Side-chain changes in a nanobody interface on an HPt domain-containing protein

The surface covered by the binder is almost entirely helical. On one side, target residues Asp40 to Pro55 offer an acidic end (Asp40, Glu41) that runs into a nonpolar patch of Val47, Met48, Cys51, Ala52 and Pro55. On the other, Leu123 to Asn134 present a mostly polar strip that includes Gln127, Ser130, Asn131 and Asn134. Asp32 and Glu135 add negative charge near the edge. The target is an HPt domain-containing protein from Arthrobacter sp. MYb227, and the binder is a nanobody of 117 residues. All structures here are computed, and each change in binding is a prediction, not a measurement.

Target sequence: MGYLIMSFSPENVSMAMSTGALDSMVCPGTLDKLAEDLGDEYTSRFVMQFCAMLPTRLSRLEEAMRGINSVAGQDAALSLKSGAFMAGATALAELAEALFRAFRDGLFDHLSELINRAREIGLRSIQILSNRFNE

Starting nanobody: QVQLQESGGGLVQPGGSLRLSCAASGFIFDYFQMRWYRQAPGEEREFVAFILLSIDVTNYADSVKGRFTISRDNGKNTLYLQMNSLKPEDTAVYFCVAVKTRRNKSWGQGTQVTVSS

This is the structural model for those sequences.
Amino acid sequence: MGYLIMSFSPENVSMAMSTGALDSMVCPGTLDKLAEDLGDEYTSRFVMQFCAMLPTRLSRLEEAMRGINSVAGQDAALSLKSGAFMAGATALAELAEALFRAFRDGLFDHLSELINRAREIGLRSIQILSNRFNE
Amino acid sequence: QVQLQESGGGLVQPGGSLRLSCAASGFIFDYFQMRWYRQAPGEEREFVAFILLSIDVTNYADSVKGRFTISRDNGKNTLYLQMNSLKPEDTAVYFCVAVKTRRNKSWGQGTQVTVSS
């Protein structure tokens, strides 16, 4: 099953960014609700931790790809998805789901492009969340 | 409580360069990000650039992309703004800001940058 690549093709991501669909890349209300529920200090630490962990989570995906390790890759993808979803990084969470399925289904030839895409989307998501939450 | 001191402002001709510094006194490990803002006379402050303290991710206002670079010194609690290809429109007081939360920010006093023939 190679369907996951079609959901996150370079054209789909590029078109969303070029048409100004950055609002759909993140859900800004997610962190606002967290701040209402748990306060600014908790929410600031959560965002800091999400940002700080992103390089490590991406590295785990790369290591699993290089080691052809389906179980480690699935675990790393679910960890990324969970953190991204809680932060409101909805596009990154969807991409993490695609990575999970690719590892599960043994589609290792597609992982390098998906991981590179996750790095690009993750960076932009952090920039958006960090700027809008502090405005 | 962090205190911030900017330096490096001055008068420069169009096309020139300046490097601003912001020395932070105090412990910034639990701060979220550092930012530069600027304010021209009679205008509201506008965002220039930020850097996240956890992973050095940066972002810029569209008006300065490709010309300005934000960075920091790992060992000295110092934030920098390298400003190249300066234009008269860049004339402003530049402020360094440390952000702990959206409602907890520390501001420097500002440094004047003037771009004029």

Both chains are numbered sequentially from their first residue, so nanobody positions do not follow an antibody numbering scheme. In the starting model, CDR1 and CDR2 cover the nonpolar patch and the polar strip, while the basic CDR3 faces the acidic end. This starting design is the first template.

1. The first variant has valine in place of Phe32 in CDR1. In the template, the Phe32 ring packs against target residues Val47, Met48, Ser130 and Asn134, bridging the two sides of the site. Predicted affinity decreases, and the template stays as it is. The variant has no reliably modelled pose, so its contacts cannot be read. A likely reason is size: valine is much smaller than phenylalanine and has no aromatic face to spread over this surface.

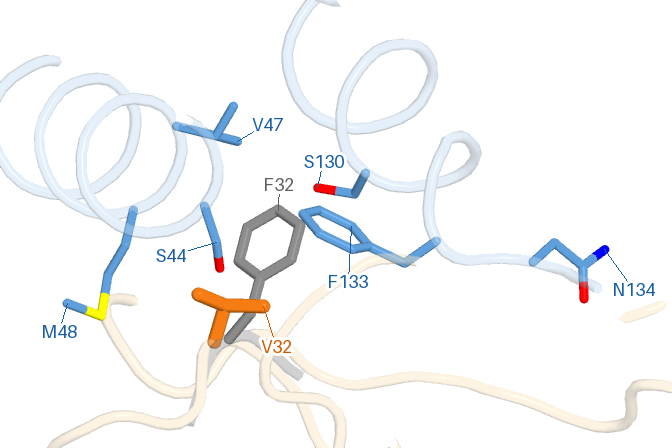
Valine (orange) in place of Phe32 (gray), with target residues Ser44, Val47, Met48, Ser130, Phe133 and Asn134 in blue. The close-ups each come from a single predicted structure, whose polar contacts are dashed; the text goes by what most predictions agree on, which may be fewer bonds.

2. The next change puts phenylalanine in place of Ile55, in CDR2. Ile55 sits on the nonpolar patch, against Cys51, Ala52 and Pro55 of the target. The change is predicted to be strongly damaging, and the template is kept. Here too the model does not settle on a trustworthy pose. Both side chains are hydrophobic, so polarity is not the issue; the larger aromatic ring may simply fit poorly where isoleucine sat.

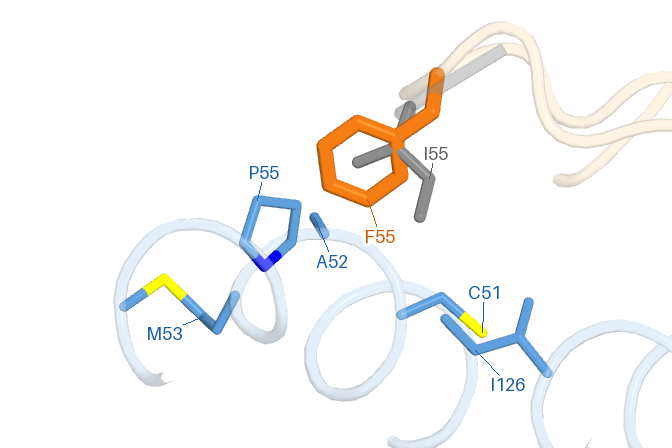
Phenylalanine in place of Ile55, with target residues Cys51, Ala52, Met53, Pro55 and Ile126.

3. In this variant tyrosine takes the place of Phe50, at the start of CDR2. Phe50 lies on the polar strip, packed against Gln127, Ser130 and Asn131. The variant ranks far worse in the predictions, and the template does not change. No dependable pose emerges, so the lost contacts cannot be itemized. Tyrosine differs from phenylalanine only by a hydroxyl group, which suggests that this position tolerates added polarity poorly.

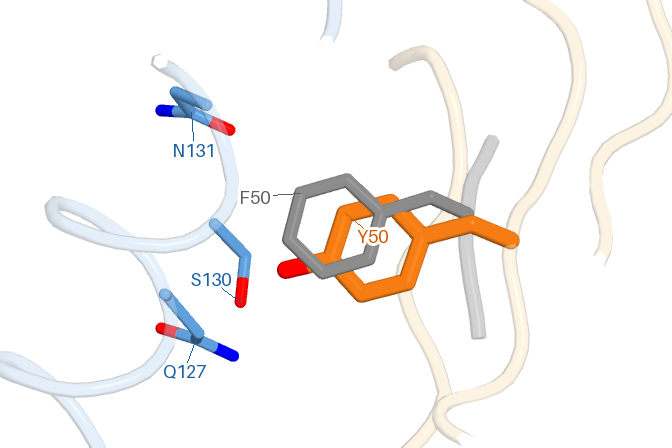
Tyrosine in place of Phe50, with target residues Gln127, Ser130 and Asn131.

4. Attention moves to CDR3, with tryptophan in place of Arg102. The arginine forms salt bridges with Asp32 and Asp40 of the target and also packs on Phe133 and Asn134. The change is predicted to be tolerated, with affinity about the same, and the template is retained. Trp102 packs on Thr43, Arg132 and Phe133, and its backbone hydrogen-bonds to Ser44. Broad aromatic contact probably makes up for the lost charge pairing.

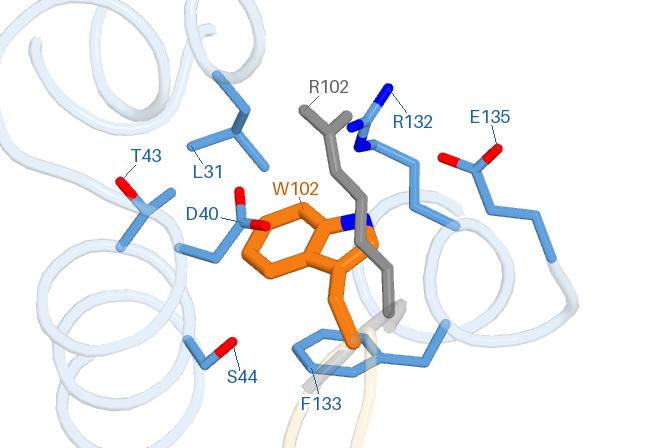
Tryptophan in place of Arg102, with target residues Leu31, Asp40, Thr43, Ser44, Arg132, Phe133 and Glu135.

5. Tyrosine now replaces Val57 in CDR2, a small side chain packed on Leu123 at the far end of the polar strip. Predicted affinity decreases, so the template stands. Tyr57 does gain local contacts: it packs on Leu123 and Ile126, and its side chain hydrogen-bonds to the backbone of Leu123. Meanwhile Phe50 loses Gln127, Leu52 loses Ser130, and the backbone hydrogen bond from Thr58 to Gln127 disappears. The bulkier side chain may be gaining its own contacts at its neighbours' expense.

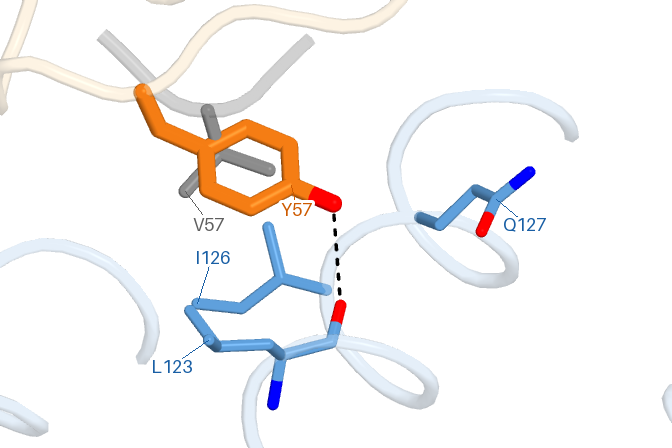
Tyrosine in place of Val57, with target residues Leu123, Ile126 and Gln127.

6. Glutamate in place of Tyr31, in CDR1, alters a residue at the margin of the interface, where the tyrosine makes only slight contact with Met48. The variant ranks worse by prediction, and the template is unchanged. Glu31 has no lasting contact with the target, and the neighbouring Phe32 loses its packing on Val47, Met48 and Ser130. An acidic side chain has little to offer beside a nonpolar patch, which may be part of the reason.

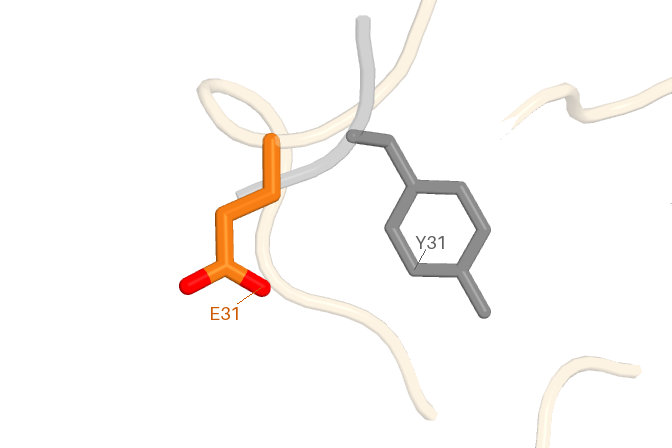
Glutamate in place of Tyr31; no target residue is close enough to be drawn.

7. Position 57 comes up again, this time with phenylalanine in place of Val57, which still packs on Leu123 in the template. The change is predicted to be damaging, and the template carries on as before. Phe57 reaches Leu123, Ile126 and Gln127, yet the losses elsewhere match those seen with tyrosine: Phe50 from Gln127, Leu52 from Ser130, and Thr58's backbone hydrogen bond. Since tyrosine and phenylalanine behave alike here, size is a likelier cause than the hydroxyl group.

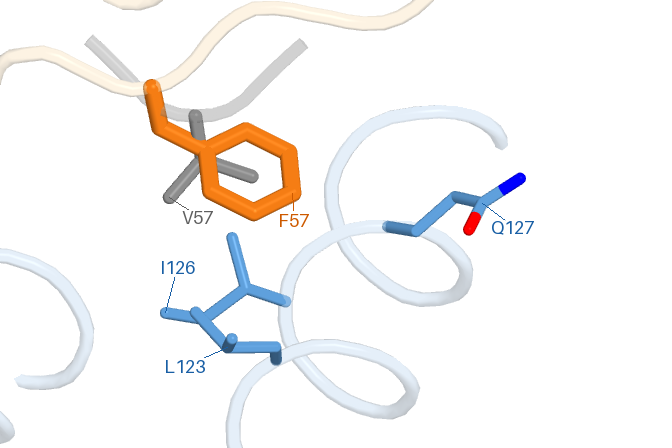
Phenylalanine in place of Val57, with target residues Leu123, Ile126 and Gln127.

8. Serine in place of Arg102 returns to the CDR3 arginine that pairs with Asp32 and Asp40 and packs on Phe133 and Asn134. Predicted affinity decreases, and the template remains. Ser102 keeps only a contact with Phe133, and the backbone hydrogen bond from Lys100 to Ser44 is also lost. Serine has neither arginine's positive charge nor tryptophan's large aromatic surface, which may be why it fares worse than either.

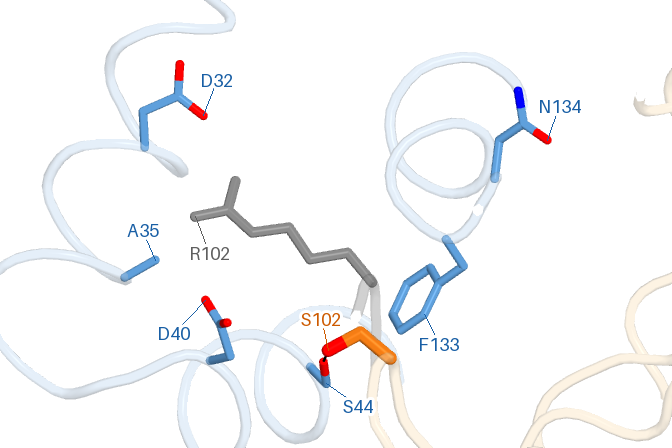
Serine in place of Arg102, with target residues Asp32, Ala35, Asp40, Ser44, Phe133 and Asn134.

9. Histidine in place of Thr101 is a change at the acidic end of the site, where the threonine packs on Asp40, Glu41 and Ser44. The predictions show affinity essentially level, and the template is not replaced. His101 still packs on Asp40 and Glu41 but no longer on Ser44. Most of the local contact survives, which fits a neutral result.

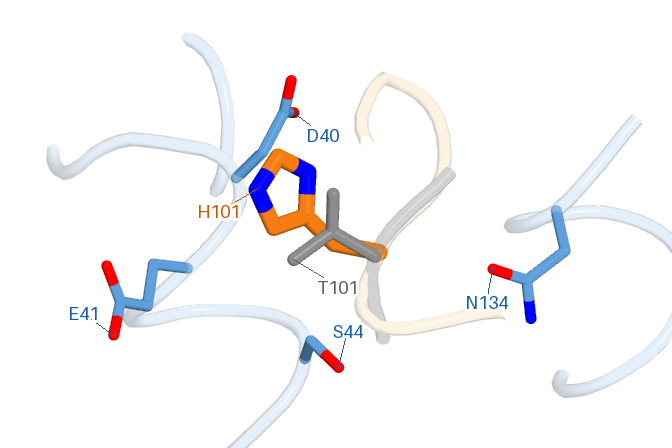
Histidine in place of Thr101, with target residues Asp40, Glu41, Ser44 and Asn134.

10. Asparagine replaces Leu53 in CDR2, a residue with no lasting contact with the target in the template. Even so, the change is predicted to be severely damaging, and the template holds. The variant's pose is not modelled with confidence. The contacts do not explain this result; all that can be said is that a nonpolar side chain has become a polar one.

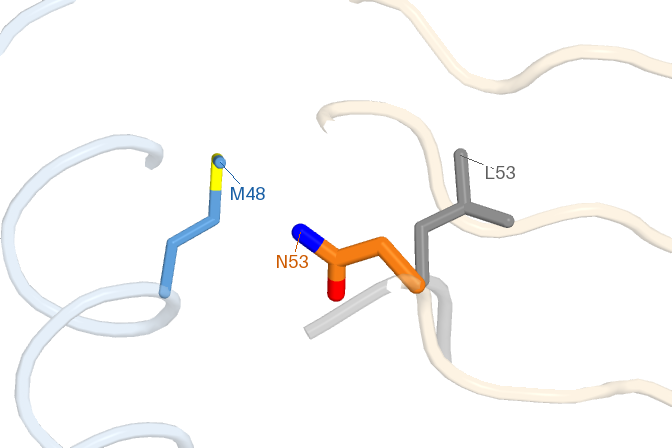
Asparagine in place of Leu53, with the variant laid onto the earlier design's pose and target residue Met48 drawn.

11. Tryptophan in place of Phe32 revisits the CDR1 ring that packs on Val47, Met48, Ser130 and Asn134. Predicted affinity increases, and this variant becomes the new template. Trp32 keeps Val47, Met48 and Ser130 and exchanges Asn134 for Phe133, while Leu52 loses its contact with Ser130. The larger aromatic surface is a plausible source of the gain, in line with the decline predicted for the smaller valine.

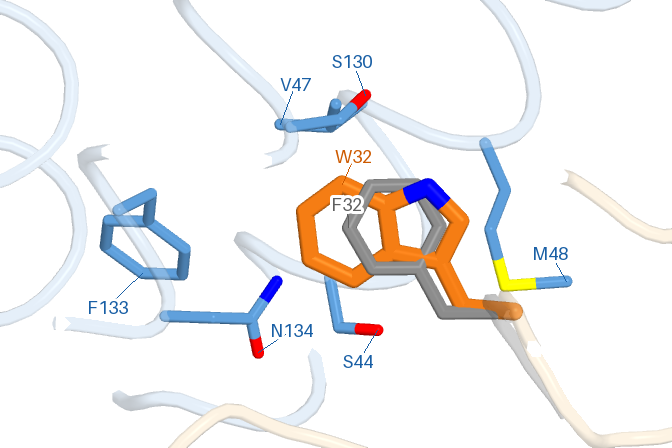
Tryptophan in place of Phe32, with target residues Ser44, Val47, Met48, Ser130, Phe133 and Asn134.

12. On the template with Trp32, histidine takes the place of Gln33 in CDR1. The glutamine side chain hydrogen-bonds to the backbone of Ser130. The variant ranks far worse in the predictions, and the Trp32 template is kept. His33 only grazes Ser130 and Asn134, with no hydrogen bond, while Ile55 loses Cys51 and Thr101 loses Asp40. Losing the amide's polar contact is the likeliest reason, although Trp32 and Ser54 pick up contacts of their own.

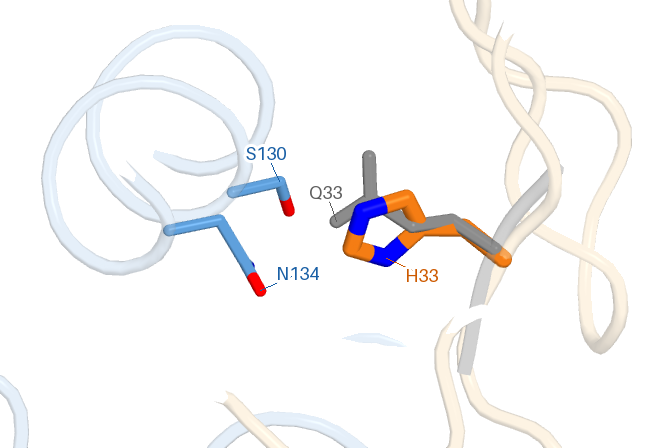
Histidine in place of Gln33, with target residues Ser130 and Asn134.

13. The next variant places valine at Arg35 in CDR1, still with Trp32. In this template the arginine looks well engaged: its side chain hydrogen-bonds to the backbone of Ser130 and to Asn131, and it forms a salt bridge with Glu135. The change is predicted to be advantageous, and the design with Trp32 and Val35 becomes the template. Val35 itself only packs on Asn134, but Trp32 gains a hydrogen bond to Ser44, Gln33 one to Asn134, and Tyr37 one to the backbone of Asn134. Arg102 loses its salt bridge with Asp40, and Lys105 its hydrogen bond to the backbone of Asn134. Perhaps the smaller, uncharged side chain lets its neighbours engage the target better.

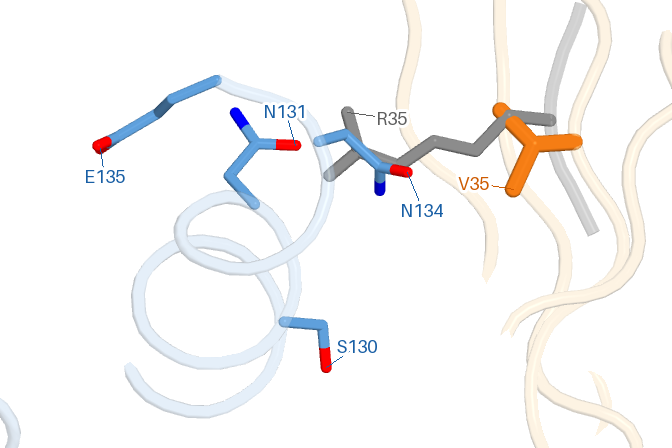
Valine in place of Arg35, with target residues Ser130, Asn131, Asn134 and Glu135.

14. Leucine in place of Asn59, at the end of CDR2, is made on this new template. Asn59 packs on Gln127. Predicted affinity drops sharply, and the template is retained. Leu59 touches both Gln127 and Asn131, but Trp32 loses its hydrogen bond to Ser44, Tyr37 one to Asn134, and Leu52 its contact with Cys51. A greasy side chain is probably a poor match for the polar residues at this spot.

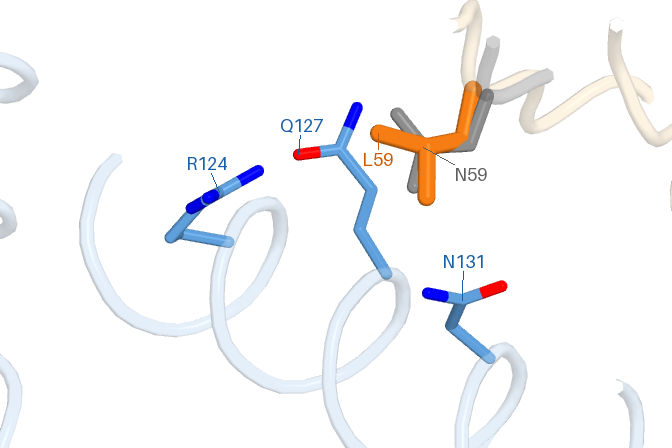
Leucine in place of Asn59, with target residues Arg124, Gln127 and Asn131.

15. Tyrosine in place of Val57 is now tried on the template with Trp32 and Val35, where the valine packs on both Leu123 and Ile126. The change is predicted to be highly damaging, and the template stays. Tyr57 packs on Leu123, Ile126 and Gln127, and its side chain again hydrogen-bonds to the backbone of Leu123. The costs lie elsewhere: Tyr37 loses a hydrogen bond to Asn134, Phe50 loses Asn131, and Leu52 loses Cys51. As before, bulk at this position seems to disturb the surrounding contacts.

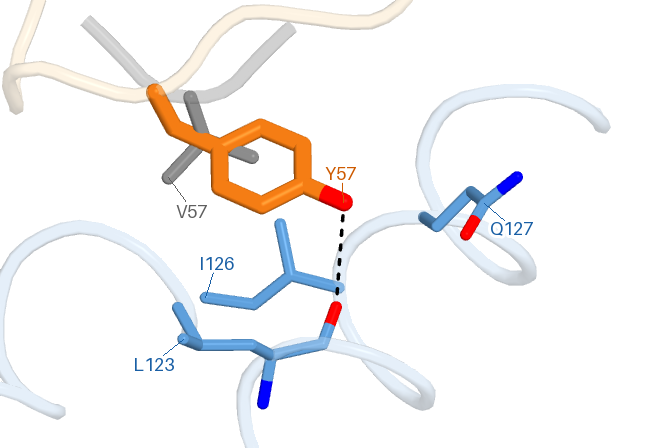
Tyrosine in place of Val57 on the later template, with target residues Leu123, Ile126 and Gln127.

16. Proline in place of Ile55 alters the CDR2 residue that rests on Cys51, Ala52 and Pro55. The variant ranks worse by prediction, leaving the template as it was. The modelled binder adopts a different pose, and Pro55 of the nanobody has no lasting contact with the target. Proline is smaller and more rigid than isoleucine, so it may be unable to fill the same nonpolar spot.

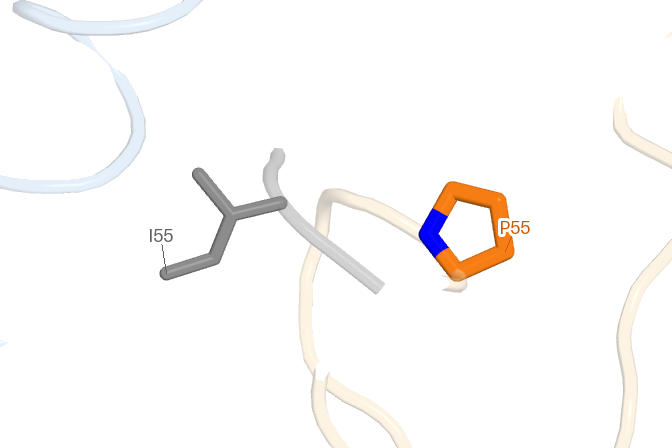
Proline in place of Ile55, with the old binder laid onto the new pose; no target residue is close enough to be drawn.

17. Glutamate in place of Gln33 changes a side chain that, in this template, hydrogen-bonds to the backbone of Ser130 and to Asn134. It is predicted to be very damaging, and the template is again unchanged. No pose can be modelled with confidence. The two side chains are nearly the same size, so the new negative charge, in place of a neutral amide, is the probable culprit.

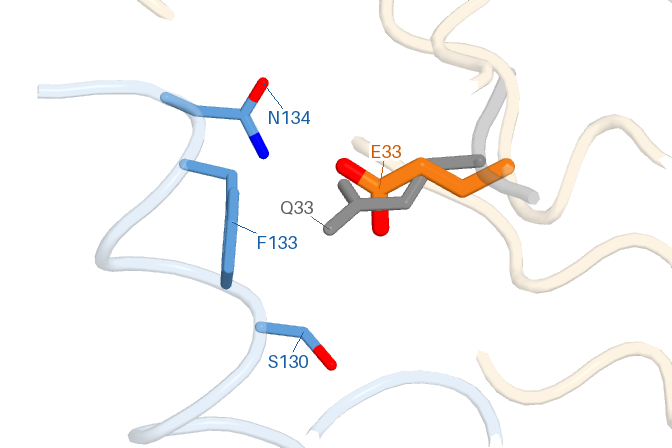
Glutamate in place of Gln33, with the variant laid onto the earlier design's pose and target residues Ser130, Phe133 and Asn134 drawn.

The best design overall is therefore the template with two changes from the start, tryptophan in place of Phe32 and valine in place of Arg35. Its predicted affinity is far better than that of the starting nanobody, and its interface is modelled with confidence. Whether it binds in reality is unknown.

Final nanobody: QVQLQESGGGLVQPGGSLRLSCAASGFIFDYWQMVWYRQAPGEEREFVAFILLSIDVTNYADSVKGRFTISRDNGKNTLYLQMNSLKPEDTAVYFCVAVKTRRNKSWGQGTQVTVSS

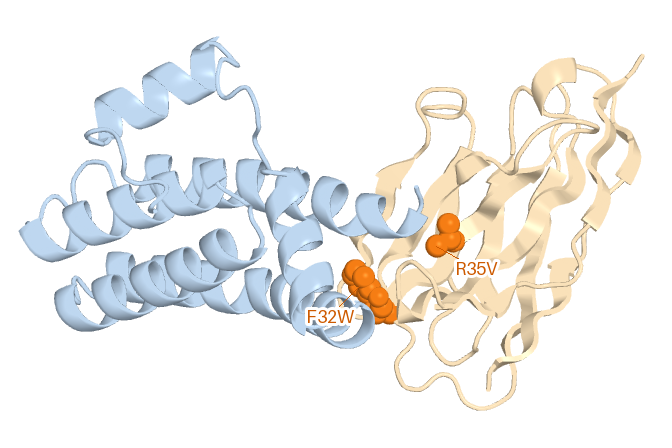
The whole final complex, with the target in pale blue, the nanobody in pale orange, and the side chains that differ from the start as orange spheres.

What the predictions favor for this target is a nanobody that lays a large aromatic side chain between the two sides of the site. At position 32 tryptophan ranks above phenylalanine, and phenylalanine above valine. Position 33 favors a neutral amide that can hydrogen-bond near Ser130 and Asn134; histidine and glutamate both rank far worse. Position 35 favors a small, nonpolar valine over arginine, though this was seen only with Trp32 already present.

In CDR2, fit matters more than added contact. Position 50 favors phenylalanine over tyrosine, position 55 isoleucine over phenylalanine or proline, and position 57 a compact valine over larger aromatics. Position 59 favors polar asparagine over leucine beside Gln127. Leu53 is best left alone, even though its contacts do not show why.

In CDR3, basic residues suit the acidic end of the target. At position 102 arginine and tryptophan rank about equally, so either charge or a broad aromatic surface may serve, while small serine falls short. Position 101 accepts threonine or histidine. The main things to avoid are an acidic side chain at position 31 or 33, extra bulk at 55 or 57, and judging a change only by the contacts it gains, since several variants that gain them locally are still predicted to bind less well.